A binder for this site on the carboxypeptidase regulatory-like domain-containing protein of an Actinomycetes bacterium faced a mixed surface: mostly loop, rich in small hydrocarbon side chains, and bordered by positive charges. It had to cover the greasy parts while leaving exposed backbone and charged groups with water or a partner. Nothing here was measured at the bench; every structure and outcome is a computed prediction.

The target: MRKVSLALAAALFLVSGAQATPVASGLHGIVTRGPIVPVCVAEQPCTAPAKNTTLLFSRNGQVIARTKTDLAGRYHLRLRPGTYGVSLTTRLRIGRGLEPDHVGVRAGHYARFDFSIDTGIR

The starting nanobody: QVQLVESGGGLVQAGGSLRLSCAASGSTSSLAYIGWYRQAPGKERELVAAIIIVLDRIYYADSVKGRFTISRDNAKNTVYLQMNSLKPEDTAVYYCAAYSLSTGRRYWGQGTQVTVSS

Modelled complex:
Amino acid sequence: MRKVSLALAAALFLVSGAQATPVASGLHGIVTRGPIVPVCVAEQPCTAPAKNTTLLFSRNGQVIARTKTDLAGRYHLRLRPGTYGVSLTTRLRIGRGLEPDHVGVRAGHYARFDFSIDTGIR
Amino acid sequence: QVQLVESGGGLVQAGGSLRLSCAASGSTSSLAYIGWYRQAPGKERELVAAIIIVLDRIYYADSVKGRFTISRDNAKNTVYLQMNSLKPEDTAVYYCAAYSLSTGRRYWGQGTQVTVSS
């Protein structure tokens, strides 16, 4: 019957148009930098957003993905499950740099994970 | 990018005075702090005095309280360290330092030598 063939063709169109993304895991969060002053007080902020900062995600010494923080220090990206090394685009930053230097991505999870950058200000 | 240039160091007798200057140029509109560190021979670098701009506070190390005064001339983008009643223990290289919120980087001057003879 031509009616069954038309329905199948329409169903194939709808399936193609509704196809989900192949990557269902990843990370989002905030990157902060601190201390921003050499003397911190408990009631005052000692950190600031790390804006316009590129994070590099690596596996087996190879950069697999990158993301850049916005003006509020927010980042997001999709990543396959696994453990990644995380670094900044330059190694010449003063202080201890990015912490932590690694992160785990779980299958089926788009998890919040925050980073901090030690400025070395004392 | 911020540039810091110190001046005013030298040799002075104990009990004397010196005034250090730190001229700041470049992207100076968003500094979180600006201040002075010193490093004496055989010692670690230590914070001496700072204007904590984001907290609207001034900090002095205990060893210099009452003898040193930090000030800022906003029109000249210059920070001063007035050092009175100098002691041989104040002998060090003095460094100006600042942190820019706009660049996300810490900046240092070249340092200026202060030598206090007994």
């Amino acid at each position: 019957m031509r009616k069954v063939s038309l329905a199948l063709a329409a169903a194939l169109f709808l399936v193609s148009g509704a196809q989900a993304t192949p990557v269902a895991s990843g990370l989002h969060g905030i990157v902060t930098r601190g201390p921003i002053v050499p003397v911190c007080v408990a009631e005052q902020p000692c950190t600031a957003p790390a804006k316009n900062t590129t994070l590099l995600f690596s596996r087996n010494g190879q950069v697999i993905a990158r993301t850049k923080t916005d003006l509020a220090g927010r980042y997001h990206l999709r990543l396959r499950p696994g453990t990644y090394g995380v670094s900044l685009t330059t190694r010449l930053r003063i202080g201890r740099g990015l912490e932590p230097d690694h992160v785990g991505v779980r299958a089926g999870h788009y998890a919040r994970f925050d980073f901090s950058i030690d400025t070395g200000i004392r | 990018q911020v540039q810091l240039v110190e001046s005013g160091g030298g040799l002075v007798q104990a009990g004397g005075s010196l005034r250090l200057s730190c001229a700041a140029s470049g992207s100076t509109s968003s500094l979180a702090y600006i201040g002075w560190y010193r490093q004496a021979p055989g010692k670690e670098r230590e914070l001496v005095a700072a204007i904590i701009i984001v907290l609207d506070r001034i900090y002095y190390a205990d060893s210099v309280k009452g003898r040193f005064t930090i000030s800022r001339d906003n029109a000249k983008n210059t920070v001063y360290l007035q050092m009175n009643s100098l002691k041989p223990e104040d002998t060090a290289v003095y460094y100006c330092a600042a942190y820019s919120l706009s660049t996300g980087r810490r900046y240092w001057g070249q340092g200026t030598q202060v030598t206090v003879s007994s």

Numbering runs sequentially along each chain, without an antibody scheme. At the outset, the binder's CDR1 and CDR2 lay along the target loop from I36 to Q44, CDR3 reached the target's R33 and I121, and two framework residues also made contact. Each mutant was built on the best design so far, the parent sequence, and compared with it.

## S100->I

The binder's S100, in CDR3, only grazed the target's R33. With isoleucine there, predicted affinity fell, and the edit was dropped. The mutant had no reliable placement on the target, so contacts could not explain the loss; a bulkier, branched side chain may have disturbed the loop.

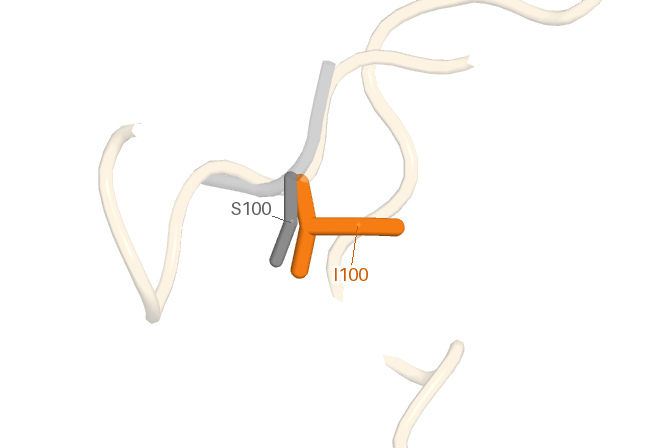
S100->I, with no target residue near enough to draw; in the close-ups, old side chains are gray, new ones orange and target residues blue. These views use one predicted model apiece and draw its polar contacts as dashes; the discussion ignores those that don't recur across predictions.

## L101->D + R106->K

Both edits fell in CDR3. L101 lay against the target's I36 and hydrogen-bonded through its backbone to R33, while R106 touched the target's I121 and bonded to the G120 backbone. Computed binding went down sharply, and the parent sequence stayed. No convincing complex emerged. A carboxylate beside I36 could have been costly to desolvate, but the two edits could not be judged separately.

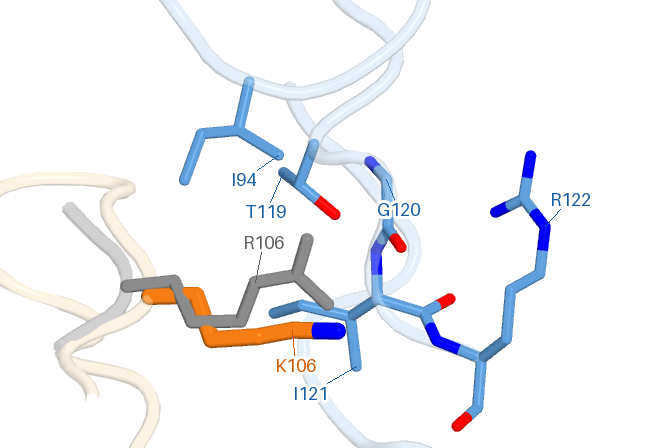
R106->K, laid onto the parent's pose, with target I94 and T119 through R122.

## R106->L

Here R106, with its hold on the target's G120 and I121, was changed alone. Predicted affinity rose, and this mutant became the parent sequence. Leucine gave up the hydrogen bond but still rested on I121. A hydrocarbon probably suited that neighbor better than a positive charge did, especially with the target's R122 nearby.

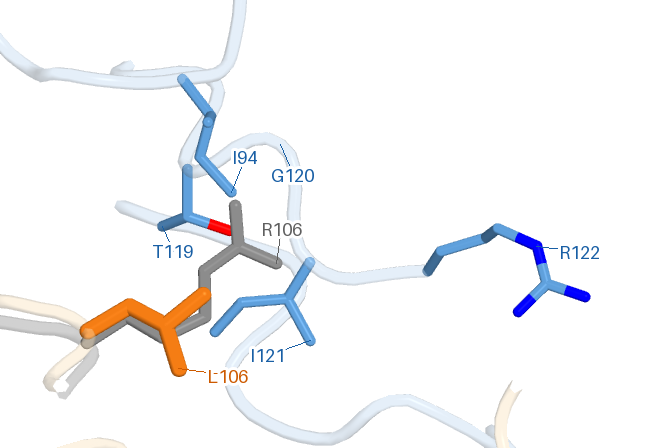
R106->L beside target I94, G120, I121 and R122.

## Y99->H

The ring of Y99, in CDR3, spanned the target's I36, T119 and I121. Histidine brought a predicted loss and was not kept. It hydrogen-bonded to the target's R33 and I36 backbone and still touched I36 and I121, but it missed T119, and the binder's L101 lost its backbone bond to R33. New polar contacts apparently did not make up for a smaller, less hydrophobic ring.

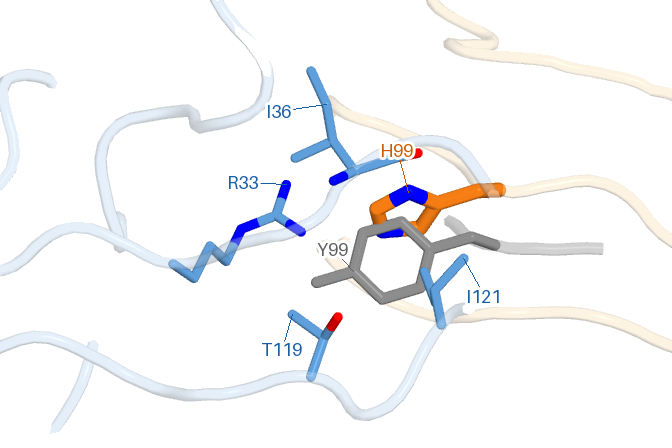
Y99->H among target R33, I36, T119 and I121.

## S102->A

S102, also in CDR3, had no lasting contact with the target. Computed binding was essentially unchanged, and serine stayed. Alanine found no partner either, which suggested that the hydroxyl contributed little.

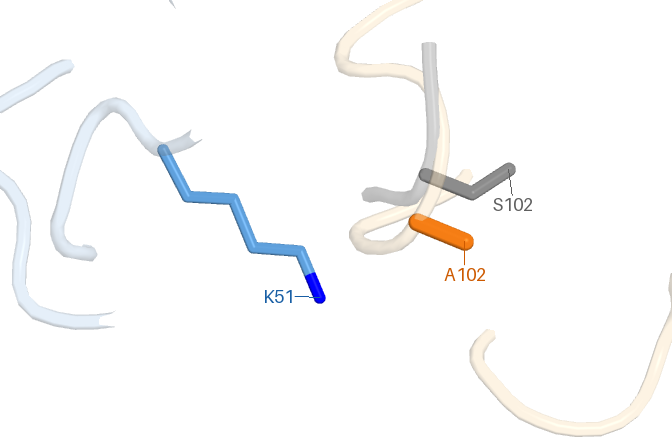
S102->A with target K51.

## L55->I + L101->F

L55 in CDR2 leaned on the target's Q44, and L101 still engaged the target's I36 and R33. The result was a large predicted loss, so neither edit was carried forward. The complex could not be modelled with confidence. Both replacements were hydrophobic, which pointed to shape, though either the shifted branch or the added ring could have been responsible.

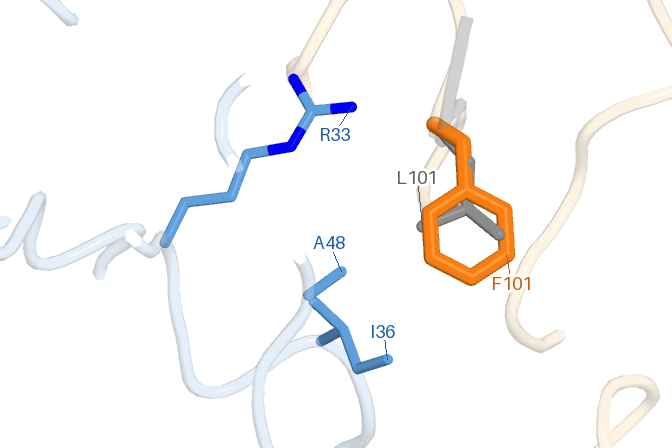
L101->F near target R33, I36 and A48.

## I52->Y

I52 in CDR2 sat against the target's V37 and P38. Predicted affinity held about level, and the parent sequence was retained. Tyrosine kept both contacts, extended to the target's V39 and Q44, and hydrogen-bonded to the V39 backbone. There was evidently room for a ring, but the contacts did not explain why it gained nothing.

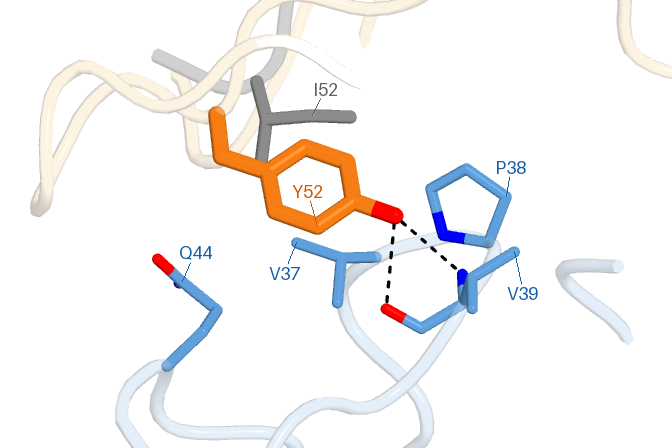
I52->Y along target V37, P38, V39 and Q44.

## Y59->M + L101->Y

Y59 in CDR2 covered the target's V39, while L101 met the target's I36 and R33. Computed binding went down steeply, and the pair was discarded. No dependable binding mode remained. Removing a ring from V39 or crowding one in beside I36 could each have done the damage.

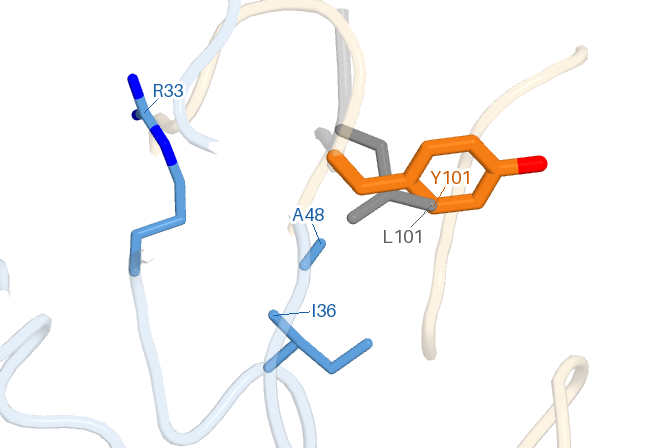
L101->Y near target R33, I36 and A48.

## G104->Q

G104 in CDR3, having no side chain, merely brushed the target's R33. Glutamine gave a predicted gain and entered the parent sequence. It lay against the target's R33 and K51, bonding to R33 through its own backbone and also to the backbone of K51. The binder's Y99 picked up a bond to R33 but left T119, and L101 lost its hold on R33 and I36. A long, neutral, polar side chain probably suited this basic edge because it could follow the aliphatic stems and still form hydrogen bonds.

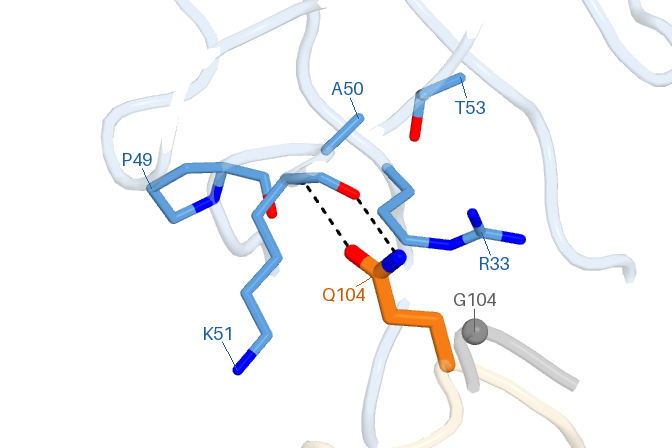
G104->Q with target R33, P49, A50, K51 and T53.

## L55->D + L106->P

L55 touched the target's Q44, and L106 the target's I121. Predicted affinity rose, and both edits were carried forward. Aspartate stayed against Q44, while proline reached the target's I94 as well as I121. Elsewhere, the binder's A32 gained contact with I36, Y99 returned to T119, and R57 bonded to the V39 backbone, although the Y99 and Q104-backbone bonds to R33 disappeared. Proline may have stiffened CDR3, and aspartate may have suited a polar neighbor, but neither could claim the gain alone.

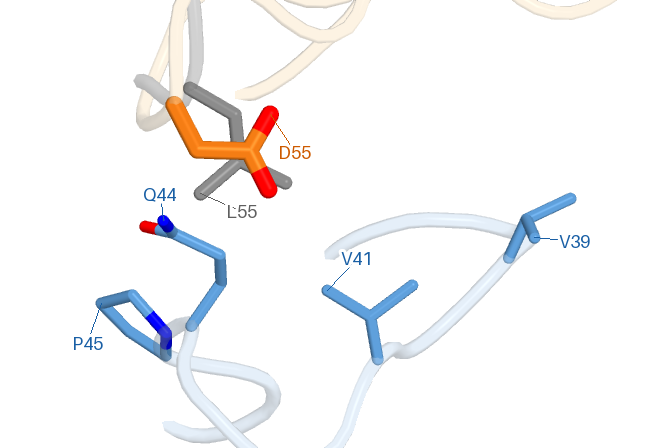
L55->D near target V39, V41, Q44 and P45.

## Y99->H in the new parent

Y99 once more bridged the target's I36, T119 and I121. This time histidine produced a large predicted loss, and tyrosine stayed. The mutant had no credible docked arrangement. Both substitutions suggested that this patch needed the larger ring, though the contacts did not show why the penalty had grown.

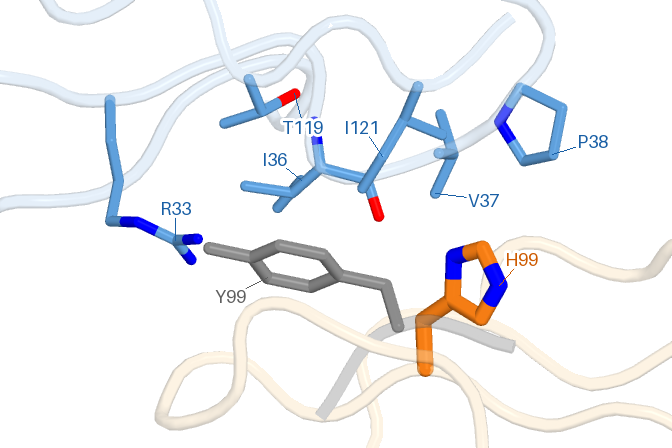
Y99->H with target R33, I36, V37, P38, T119 and I121.

## Q104->S

Q104 lay along the target's R33 and K51, hydrogen-bonding to R33 and to the K51 backbone. Predicted affinity fell a long way, so glutamine remained. Serine made only glancing contact with R33, much as glycine had. Polarity alone seemed insufficient without the length to reach K51.

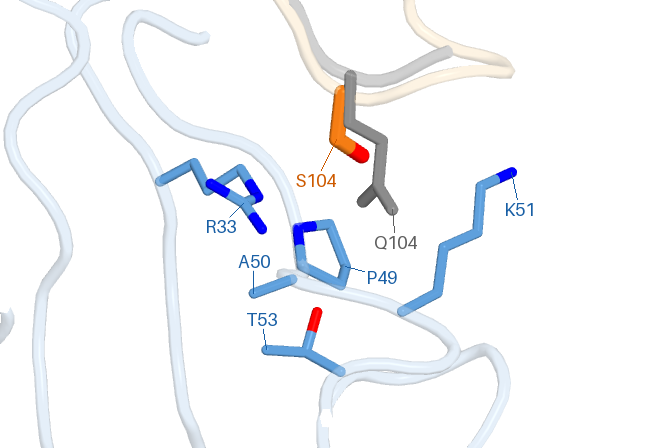
Q104->S with target R33, P49, A50, K51 and T53.

## S102->A in the new parent

S102 still had no steady partner on the target. Alanine again left computed binding about where it was and was not adopted. It made no lasting contact, and the binder's Q104 lost its hydrogen bond to the target's R33, hinting that this one bond was not the main contribution of Q104.

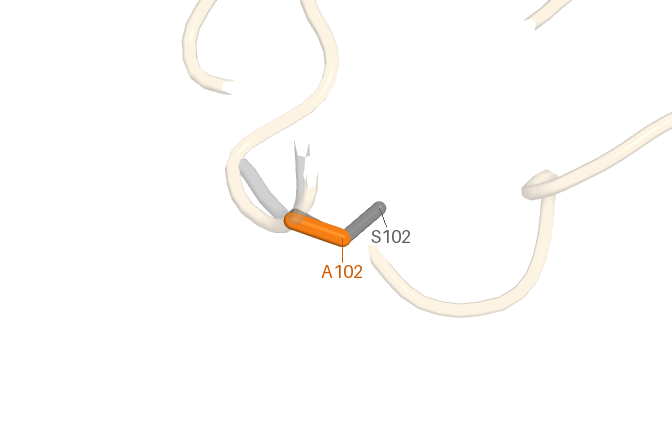
S102->A, with no target residue within drawing range.

## Y33->W

The binder's Y33, in CDR1, touched the target's V37, P38 and I121, linking two separate stretches of chain. A large predicted loss followed, and the parent sequence stood. Tryptophan kept those contacts and added a bond to the target's I36 backbone, but the binder's A32 came off I36, D55 came off Q44, and R57 lost its bond to V39. The wider ring probably wedged the neighboring loops away from the target.

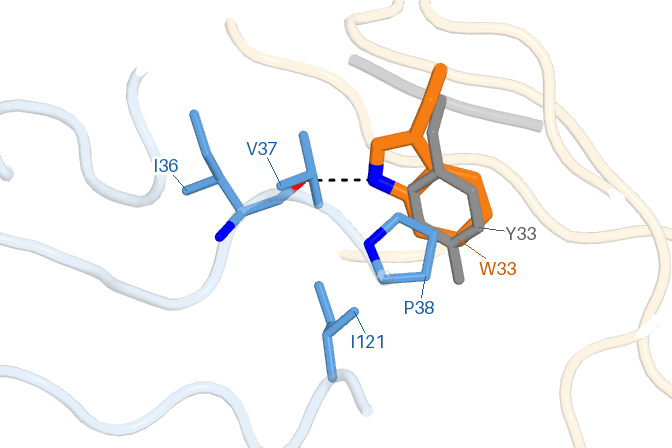
Y33->W against target I36, V37, P38 and I121.

## V54->I

V54 in CDR2 scarcely reached the target's V37. Predicted affinity showed no clear change, and valine was kept. Isoleucine did settle against the target's I36 and V37, but that extra surface was perhaps too peripheral to matter.

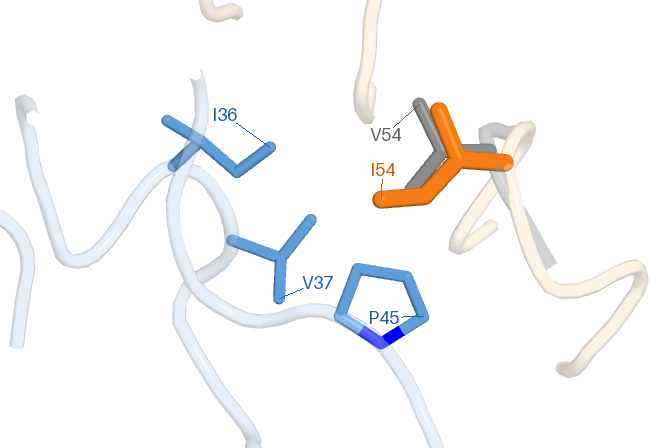
V54->I near target I36, V37 and P45.

## R57->V + L101->W

R57 in CDR2 bonded to the target's V39 backbone and lay against V41, whereas L101 by now only skimmed the target's I36 and A48. Computed binding went down heavily, and both edits were dropped. No trustworthy complex was found. Valine could not have supplied the arginine's side-chain hydrogen bond, and tryptophan may have been too bulky; their shares could not be separated.

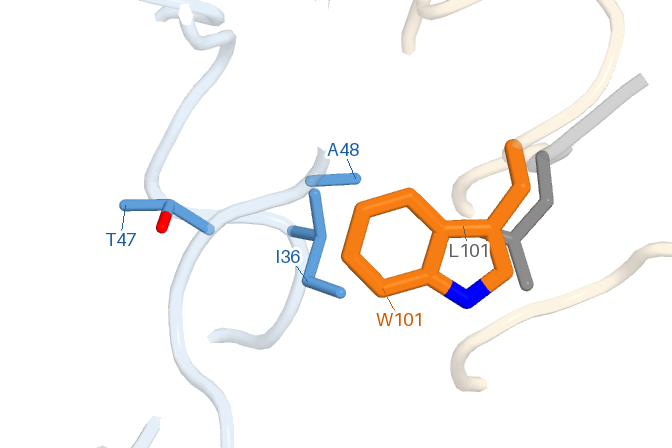
L101->W, laid onto the parent's pose, with target I36, T47 and A48.

## D55->N

D55 rested against the target's Q44. Removing its charge brought neither a clear predicted gain nor a loss, and aspartate stayed. Asparagine hydrogen-bonded to Q44, and the binder's I52 shifted from P38 to Q44, while R57 let go of V39 and V41. The changes may have offset one another, and the negative charge appeared dispensable.

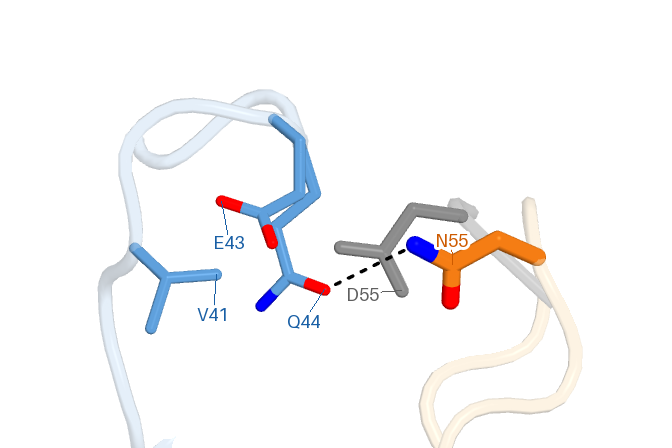
D55->N with target V41, E43 and Q44.

## What the site asked for

The best design carried L55->D + G104->Q + R106->P relative to the start. Its predicted affinity was far higher, and its interface was modelled with confidence.

Its sequence: QVQLVESGGGLVQAGGSLRLSCAASGSTSSLAYIGWYRQAPGKERELVAAIIIVDDRIYYADSVKGRFTISRDNAKNTVYLQMNSLKPEDTAVYYCAAYSLSTQRPYWGQGTQVTVSS

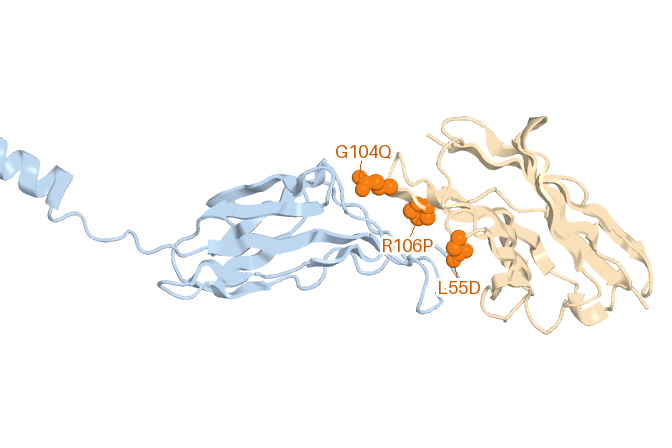
The whole final complex, with the target pale blue, the binder pale orange and the side chains that differ from the start as orange spheres.

The predictions favored tyrosine at binder positions 33 and 99, covering the target's I36 to P38 and I121. At 104 they favored glutamine, long enough to lie along the target's R33 and K51 and bond to the K51 backbone. At 106 they preferred a nonpolar residue against I121: leucine over arginine, and then proline, which was tested only together with D55.

The rest of the modelled grip came from the binder's A32, L47, I52, R57 and Y59 along the target's I36 to V41 loop, and from framework Y37 bonding to the target's R122 backbone. There was latitude at 52, 54 and 102, and aspartate or asparagine served about equally at 55.

The predictions disfavored tryptophan at 33, histidine at 99, isoleucine at 100 and a short side chain at 104. Every mutant placing aspartate or an aromatic ring at 101 brought a large predicted loss, but always alongside a second edit, so keeping L101, R57 and Y59 was the cautious reading. Added hydrogen bonds did not by themselves raise predicted affinity; the site favored side chains sized to reach their partners without dislodging the surrounding packing.